# Mutating a minibinder against a YchJ-like protein

The target is the YchJ-like middle NTF2-like domain-containing protein from Syntrophotalea acetylenica.

Target sequence: MADNSGKNAHMLQEAAQLVLNRCEAFRRNDFRFIFSTYHKDAPFLQAFATCEEYLQYARQHLQGAFRILSCRVIGMRSVAGDEAQVLFCLEVACSGVVQSTVELACIRRVGEKLHYHSGAKRNLSEFSGRVENITFEDFLDSDSLLFF

Starting binder: MSKAENLKKILKKLGIEITPEIENMTADELLSEIEKILEEGDEEAEQIIAGYGPRAYAWVMAEIDKR

Computed backbone of the complex, before any changes:
Amino acid sequence: MADNSGKNAHMLQEAAQLVLNRCEAFRRNDFRFIFSTYHKDAPFLQAFATCEEYLQYARQHLQGAFRILSCRVIGMRSVAGDEAQVLFCLEVACSGVVQSTVELACIRRVGEKLHYHSGAKRNLSEFSGRVENITFEDFLDSDSLLFF
Amino acid sequence: MSKAENLKKILKKLGIEITPEIENMTADELLSEIEKILEEGDEEAEQIIAGYGPRAYAWVMAEIDKR
């Protein structure tokens, strides 16, 4: 492993900030920011041929569909190479029902910038303890994960 | 990370056993199964999907609409 602990701490802070910035962008319906911060190889983006196609999807299916109540980073870690993982909890009101999702976001550096690649998702109701006790190991079972 | 893998996981969350038949279904076949469950008027099914985030629900509905 490279001995770059100070640079890794910087990367992790940037990754956490990217997650928070994307949550705020969803709150404001700033879908150009969402599109521009996806990694080009992001699995979700493979469904859209162009930015305009993504924007049309977002306006139709995301805008007005939910209200983000909170976004809380639980943990961060570096993975080999230029990848960071950010564990966060998202509280959302949808159709009058409030639910919480826990996501492990995979974020990759390309050049000088970090990009959101994908996120494995679980419902907070799948956990019996405090949200602070949720760990990266809780996302190892691929059979229980949804990726977007 | 494939569309079919996400859809099978959604079916599992909806209480459907992933049999070998379901394991081998195409994305379109999996979407048809999810659509049938949603059409049965089961508001619980919609909220189960929404519990993995509004993007998950929106994505499922968009994929159904494309067919």
């Amino acid at each position: 492993m490279a001995d770059n602990s100070g640079k890794n701490a910087h990367m992790l802070q940037e990754a956490a900030q990217l997650v928070l910035n994307r949550c705020e962008a969803f709150r404001r319906n700033d879908f150009r920011f969402i599109f521009s911060t996806y990694h080009k190889d992001a699995p979700f983006l493979q469904a859209f041929a162009t930015c305009e196609e993504y924007l049309q999807y977002a306006r139709q299916h995301l805008q007005g569909a939910f209200r983000i109540l909170s976004c809380r980073v639980i943990g961060m870690r570096s993975v080999a190479g230029d990848e960071a993982q950010v564990l966060f909890c998202l509280e959302v009101a949808c159709s009058g029902v409030v639910q919480s999702t826990v996501e492990l976001a995979c974020i990759r550096r390309v050049g000088e910038k970090l990009h959101y690649h994908s996120g494995a998702k679980r419902n907070l109701s799948e956990f019996s303890g405090r949200v602070e006790n949720i760990t990266f190991e809780d996302f190892l079972d691929s059979d229980s994960l949804l990726f977007f | 990370m494939s569309k079919a893998e996400n859809l099978k996981k959604i079916l599992k969350k909806l209480g459907i056993e992933i049999t070998p038949e379901i394991e081998n279904m195409t994305a379109d076949e999996l979407l048809s199964e999810i659509e049938k469950i949603l059409e049965e008027g089961d508001e619980e099914a919609e909220q189960i999907i929404a519990g993995y985030g509004p993007r998950a629900y929106a994505w499922v509905m968009a994929e159904i609409d494309k067919r």

All structures and binding changes here are computational predictions, not experimental observations.

## K13M+Y52H+R55K+K66Y

The predicted call on K13M+Y52H+R55K+K66Y: far worse than the starting design. In that design, binder K13 forms a salt bridge with target E126, binder Y52 hydrogen-bonds to the same glutamate, and binder R55 pairs with target E103. The variant has no reliable placement on the target, and no single mutation can be blamed.

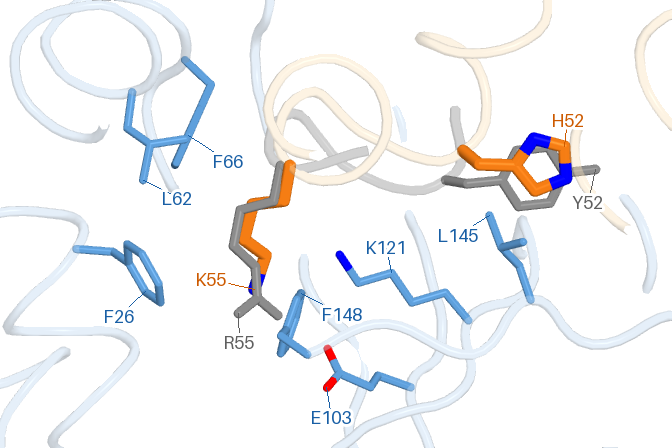
R55K and Y52H near target F26, E103 and K121, with old side chains gray, new ones orange and target residues blue. The close-ups each come from a single predicted structure, whose polar contacts are dashed; some don't hold up in repeat predictions, and the text doesn't count them.

## R55E

Looking at R55E, the predicted binding verdict is strongly favorable. In helix 5, the binder's arginine pairs with target E103 but lies near the positive R22 and K121. Glutamate forms salt bridges with both and hydrogen-bonds to target Y38 and Y116. These gains apparently outweigh its repulsion from E103. This variant becomes the incumbent, the best design so far.

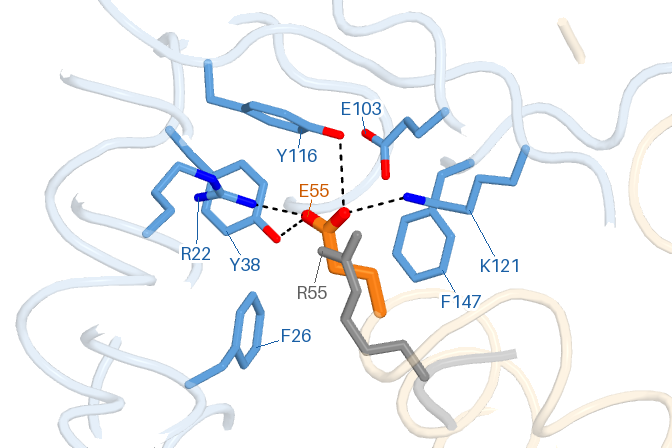
R55E among target R22, Y38, E103, Y116 and K121.

## S2D+A56V+Y57N+K66R

Against the incumbent, S2D+A56V+Y57N+K66R is predicted to leave binding about unchanged. Binder V56 fits against target K121, L146 and F148, but N57 gives up the tyrosine's contact with target H61, and R66 loses the lysine's salt bridge to target E53. Binder position 2 makes no lasting contact either way. Gains and losses may cancel, and the incumbent stays.

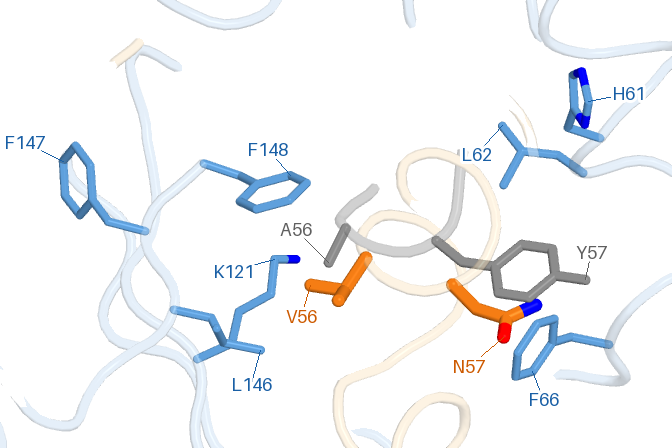
A56V and Y57N with target H61, F66, L146 and F148.

## I10A+K13Y+Y52W+K66P

The I10A+K13Y+Y52W+K66P variant, modelled with the target, is seemingly a much weaker binder. Its pose shifts. Binder positions 13 and 52 lose their bonds to target E126, A10 and W52 only graze the surface, and P66 loses the link to target E53. Proline may also disrupt helix 5, but these effects cannot be separated.

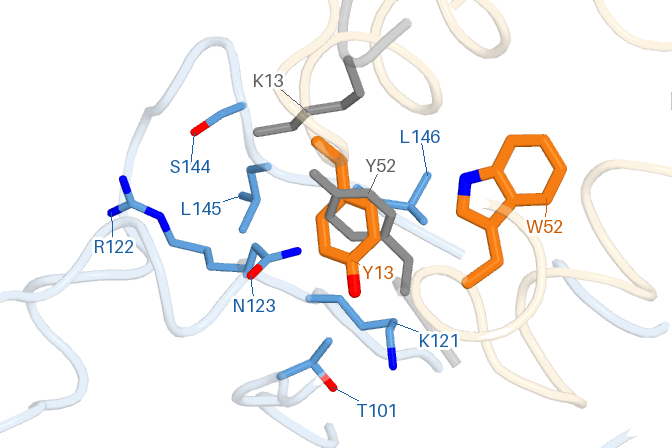
K13Y and Y52W beside target K121, R122, N123 and L146.

## P54K

P54K appears severely detrimental to predicted binding. At the start of helix 5, the binder's proline nestles among target F26, L62, F66 and L90. Lysine retains only the phenylalanine contacts, and the backbone hydrogen bond from binder G51 to target T101 disappears. A long, charged side chain probably suits this nonpolar pocket poorly.

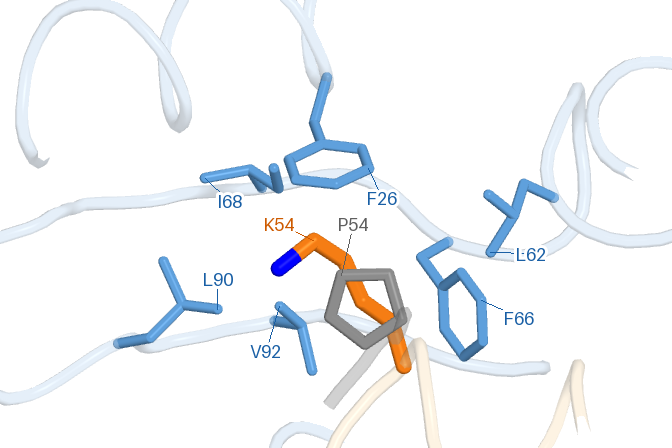
P54K among target F26, L62, F66 and L90.

## D65E

For D65E, the predicted call is no real difference. The binder's aspartate, late in helix 5, rests on target Y57 and hydrogen-bonds to H61. The longer glutamate also reaches target Q60, yet the extra bond brings no clear benefit. The incumbent keeps aspartate.

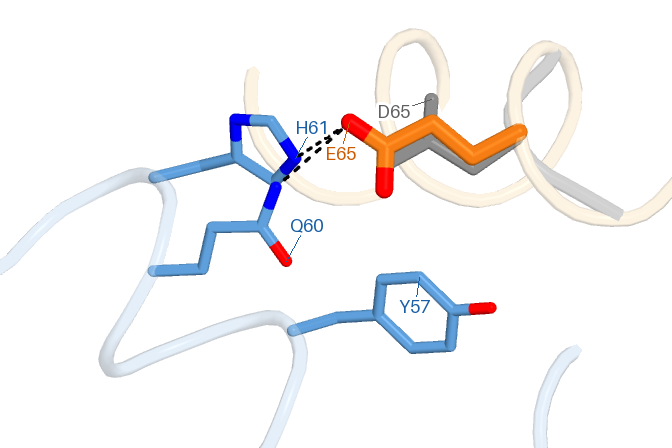
D65E beside target Y57, Q60 and H61.

## N6D

Looking at N6D, the modelled binding verdict is neutral. In helix 1, the binder's asparagine hydrogen-bonds to the backbone of target L146, while aspartate engages neighboring F147 instead. This looks like an even exchange, and the mutation is not kept.

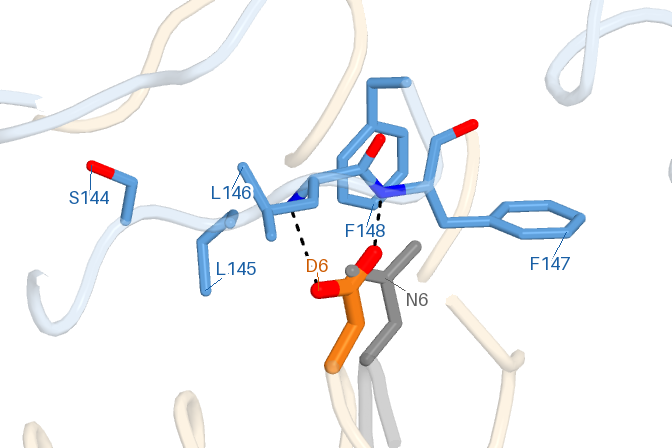
N6D alongside target L146, F147 and F148.

## A50L

Against the incumbent, A50L is predicted to make a poorer binder. Alanine in helix 4 already touches target F66 and C94, and leucine finds no new partner. Binder Y57 also loses contact with target F66, suggesting that the added bulk crowds its neighbors.

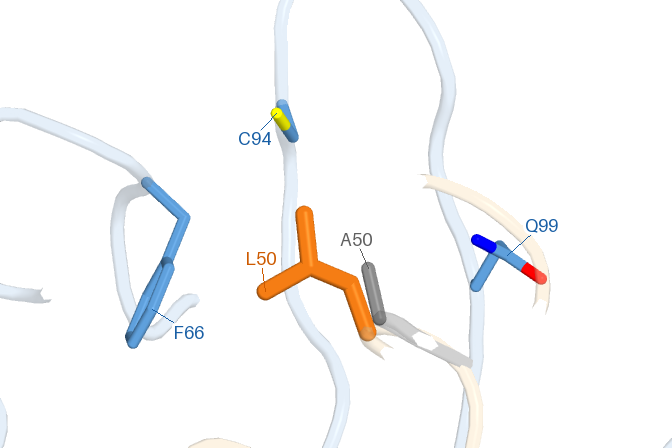
A50L facing target F66 and C94.

## G53P

The G53P variant, modelled in complex, is seemingly a far weaker binder. Glycine, in the loop between binder helices 4 and 5, makes a backbone hydrogen bond to target T101. With proline, no dependable pose emerges. Proline lacks an amide hydrogen and restricts backbone angles, either of which could spoil this turn.

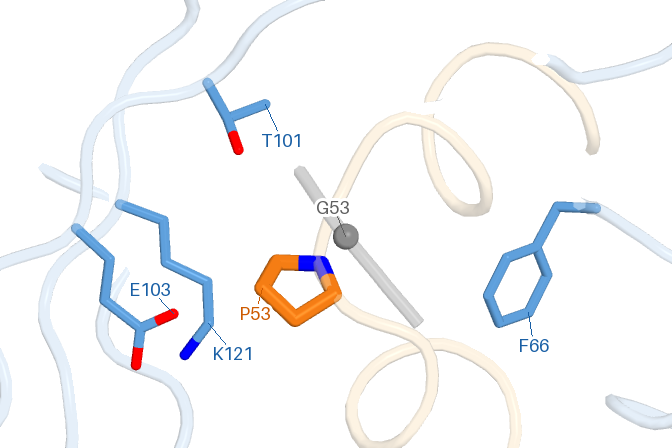
G53P near target T101, E103 and K121.

## K9N+Q47L+M61F+D65E

K9N+Q47L+M61F+D65E appears beneficial to predicted binding and becomes the incumbent. Binder L47 trades glutamine's side-chain hydrogen bonds for nonpolar contact with target C94, while still touching V97 and keeping its backbone bond to Q99. Binder N9 bonds to the backbone of target L145, F61 lies against target H61 as methionine did, and E65 reaches target Q60. D65E was neutral alone, so the others probably matter more, but none is isolated here.

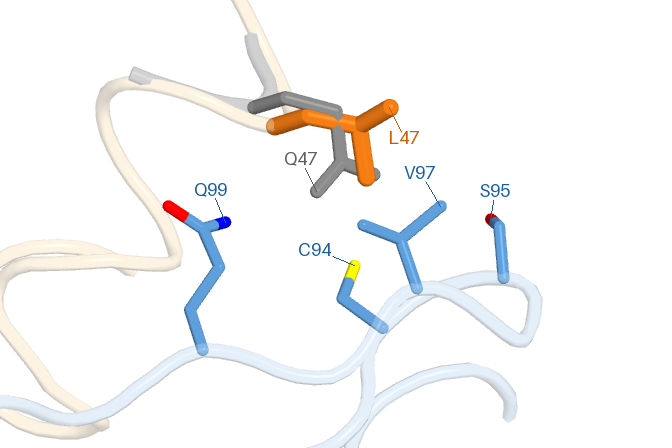
Q47L beside target C94, V97 and Q99.

## Y52N

The predicted call on Y52N: far worse. At the end of binder helix 4, tyrosine lies across target R122, N123 and L146 and hydrogen-bonds to E126. With asparagine, the binder has no trustworthy pose. The site probably needs both the ring and the reach of its hydroxyl, consistent with the earlier variants containing histidine or tryptophan.

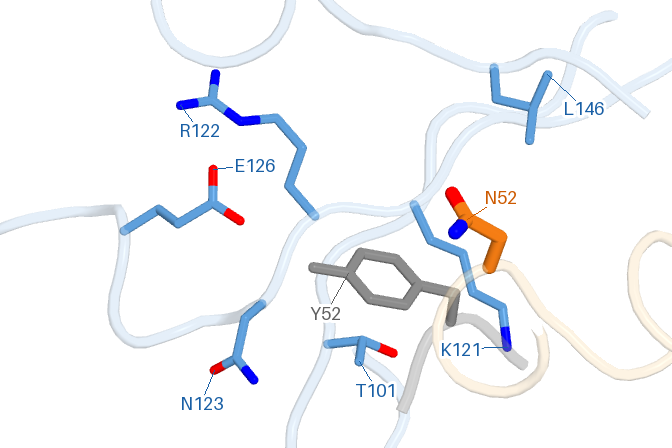
Y52N near target R122, N123, E126 and L146.

## G51S

Looking at G51S, the predicted binding verdict is unfavorable. Serine preserves the binder's backbone bonds to target T101 and N123, adds a side-chain bond to N123 and touches Q99. Elsewhere, however, binder K66 loses its salt bridge to target E53. Local contacts do not explain the decline, though even a small side chain may disturb so close an approach.

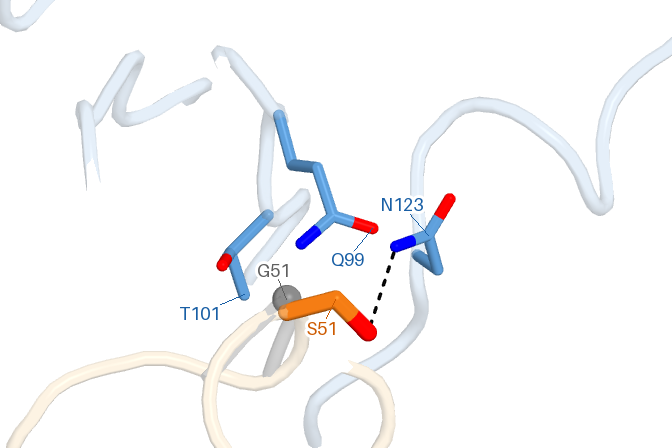
G51S against target Q99, T101 and N123.

## E55K

Against the incumbent, E55K is expected to make a much poorer binder. Lysine keeps a hydrogen bond to target Y116, but the salt bridges to R22 and K121 give way to like-charge encounters. Together with R55E, this strongly suggests that the pocket prefers a negative side chain.

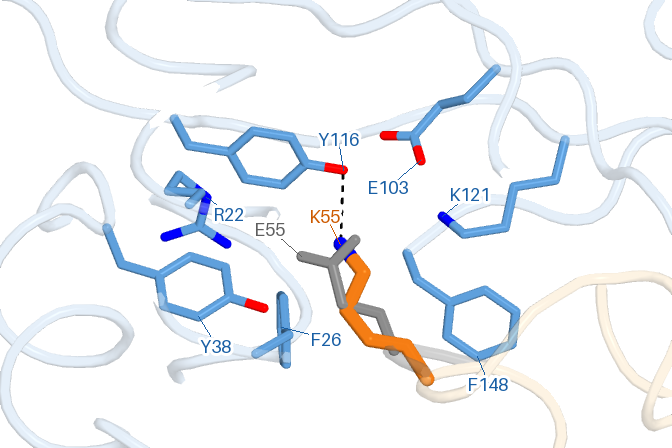
E55K among target R22, Y116 and K121.

## N9K

The N9K variant, modelled with the target, is seemingly no different as a binder. Restoring lysine in helix 1 exchanges a backbone partner, target L145, for target S142. This suggests that K9N contributed little to the earlier gain, leaving Q47L and M61F as the likelier sources. The incumbent retains asparagine.

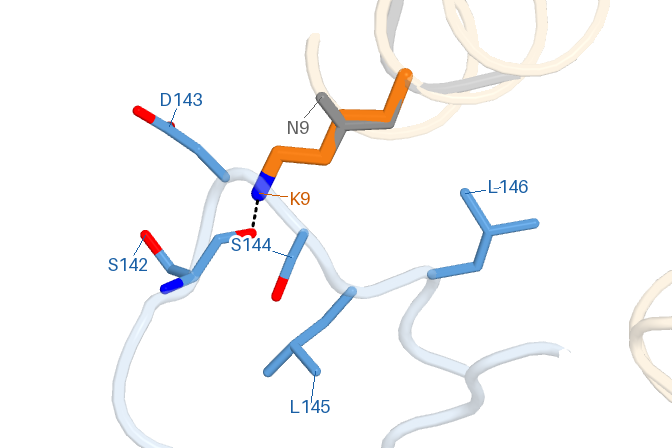
N9K along target S142, S144 and L145.

## W59F

W59F appears detrimental to predicted binding. Tryptophan in binder helix 5 spans target F44 and F148, whereas phenylalanine touches only F148. The larger ring system seems necessary to bridge this aromatic patch.

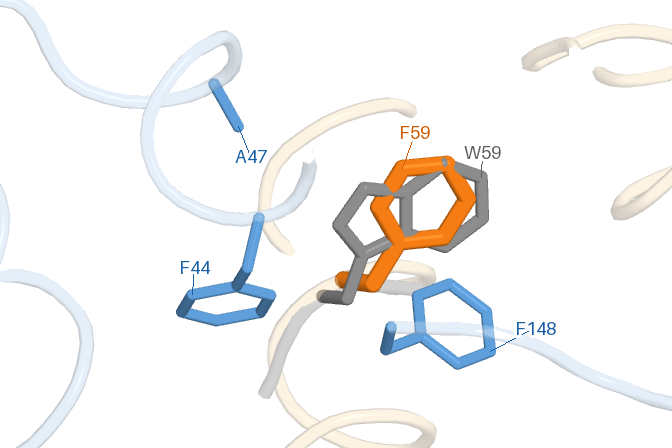
W59F with target F44 and F148.

## A50I

For A50I, the predicted call is worse. Isoleucine meets the same target residues as alanine, F66 and C94, while binder E55 loses its hydrogen bond to target Y116. As with leucine, extra bulk here seems to unsettle contacts elsewhere.

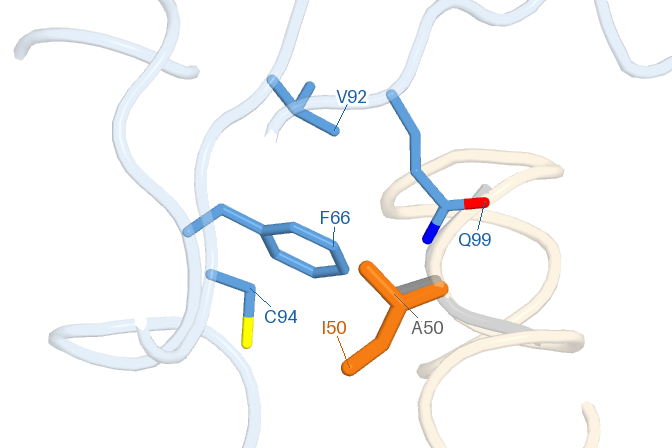
A50I near target F66, V92 and C94.

## The design with K9N+Q47L+R55E+M61F+D65E

The best design carries K9N+Q47L+R55E+M61F+D65E. It is predicted to bind far better than the starting design, and its interface is modelled with confidence.

Final binder: MSKAENLKNILKKLGIEITPEIENMTADELLSEIEKILEEGDEEAELIIAGYGPEAYAWVFAEIEKR

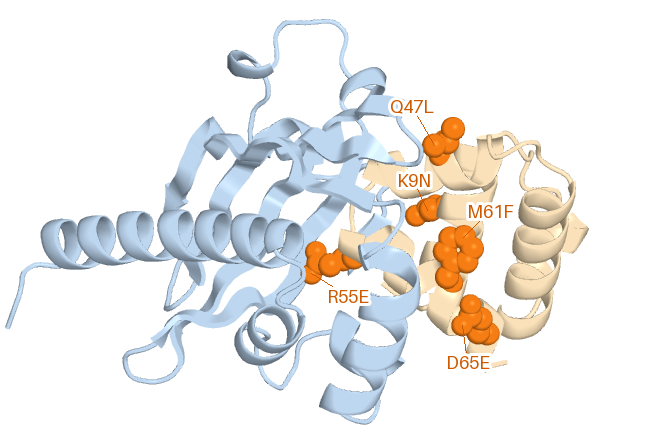
The final complex, with the target pale blue, the binder pale orange and the mutated side chains as orange spheres.

## What this target wants

The predictions favor an interface centered on binder positions 50 to 55. Position 55 wants a negative side chain, here glutamate, facing target R22 and K121. Position 54 favors proline in the nonpolar pocket around target F26, L62, F66 and L90, and position 52 favors tyrosine reaching target E126. Alanine at 50 and glycines at 51 and 53 appear to let the binder backbone approach target T101 and N123. Farther along, tryptophan at 59 bridges target F44 and F148.

Binder L47 and F61 belong to the best design, though their separate contributions are unresolved. Binder K13 and K66 make salt bridges to target E126 and E53, but neither was mutated alone. Binder positions 6, 9 and 65 tolerate the polar alternatives tried.

The predictions argue against positive charge at binder positions 54 and 55, added bulk at 50 or 51, proline at 53, and smaller side chains at 52 or 59.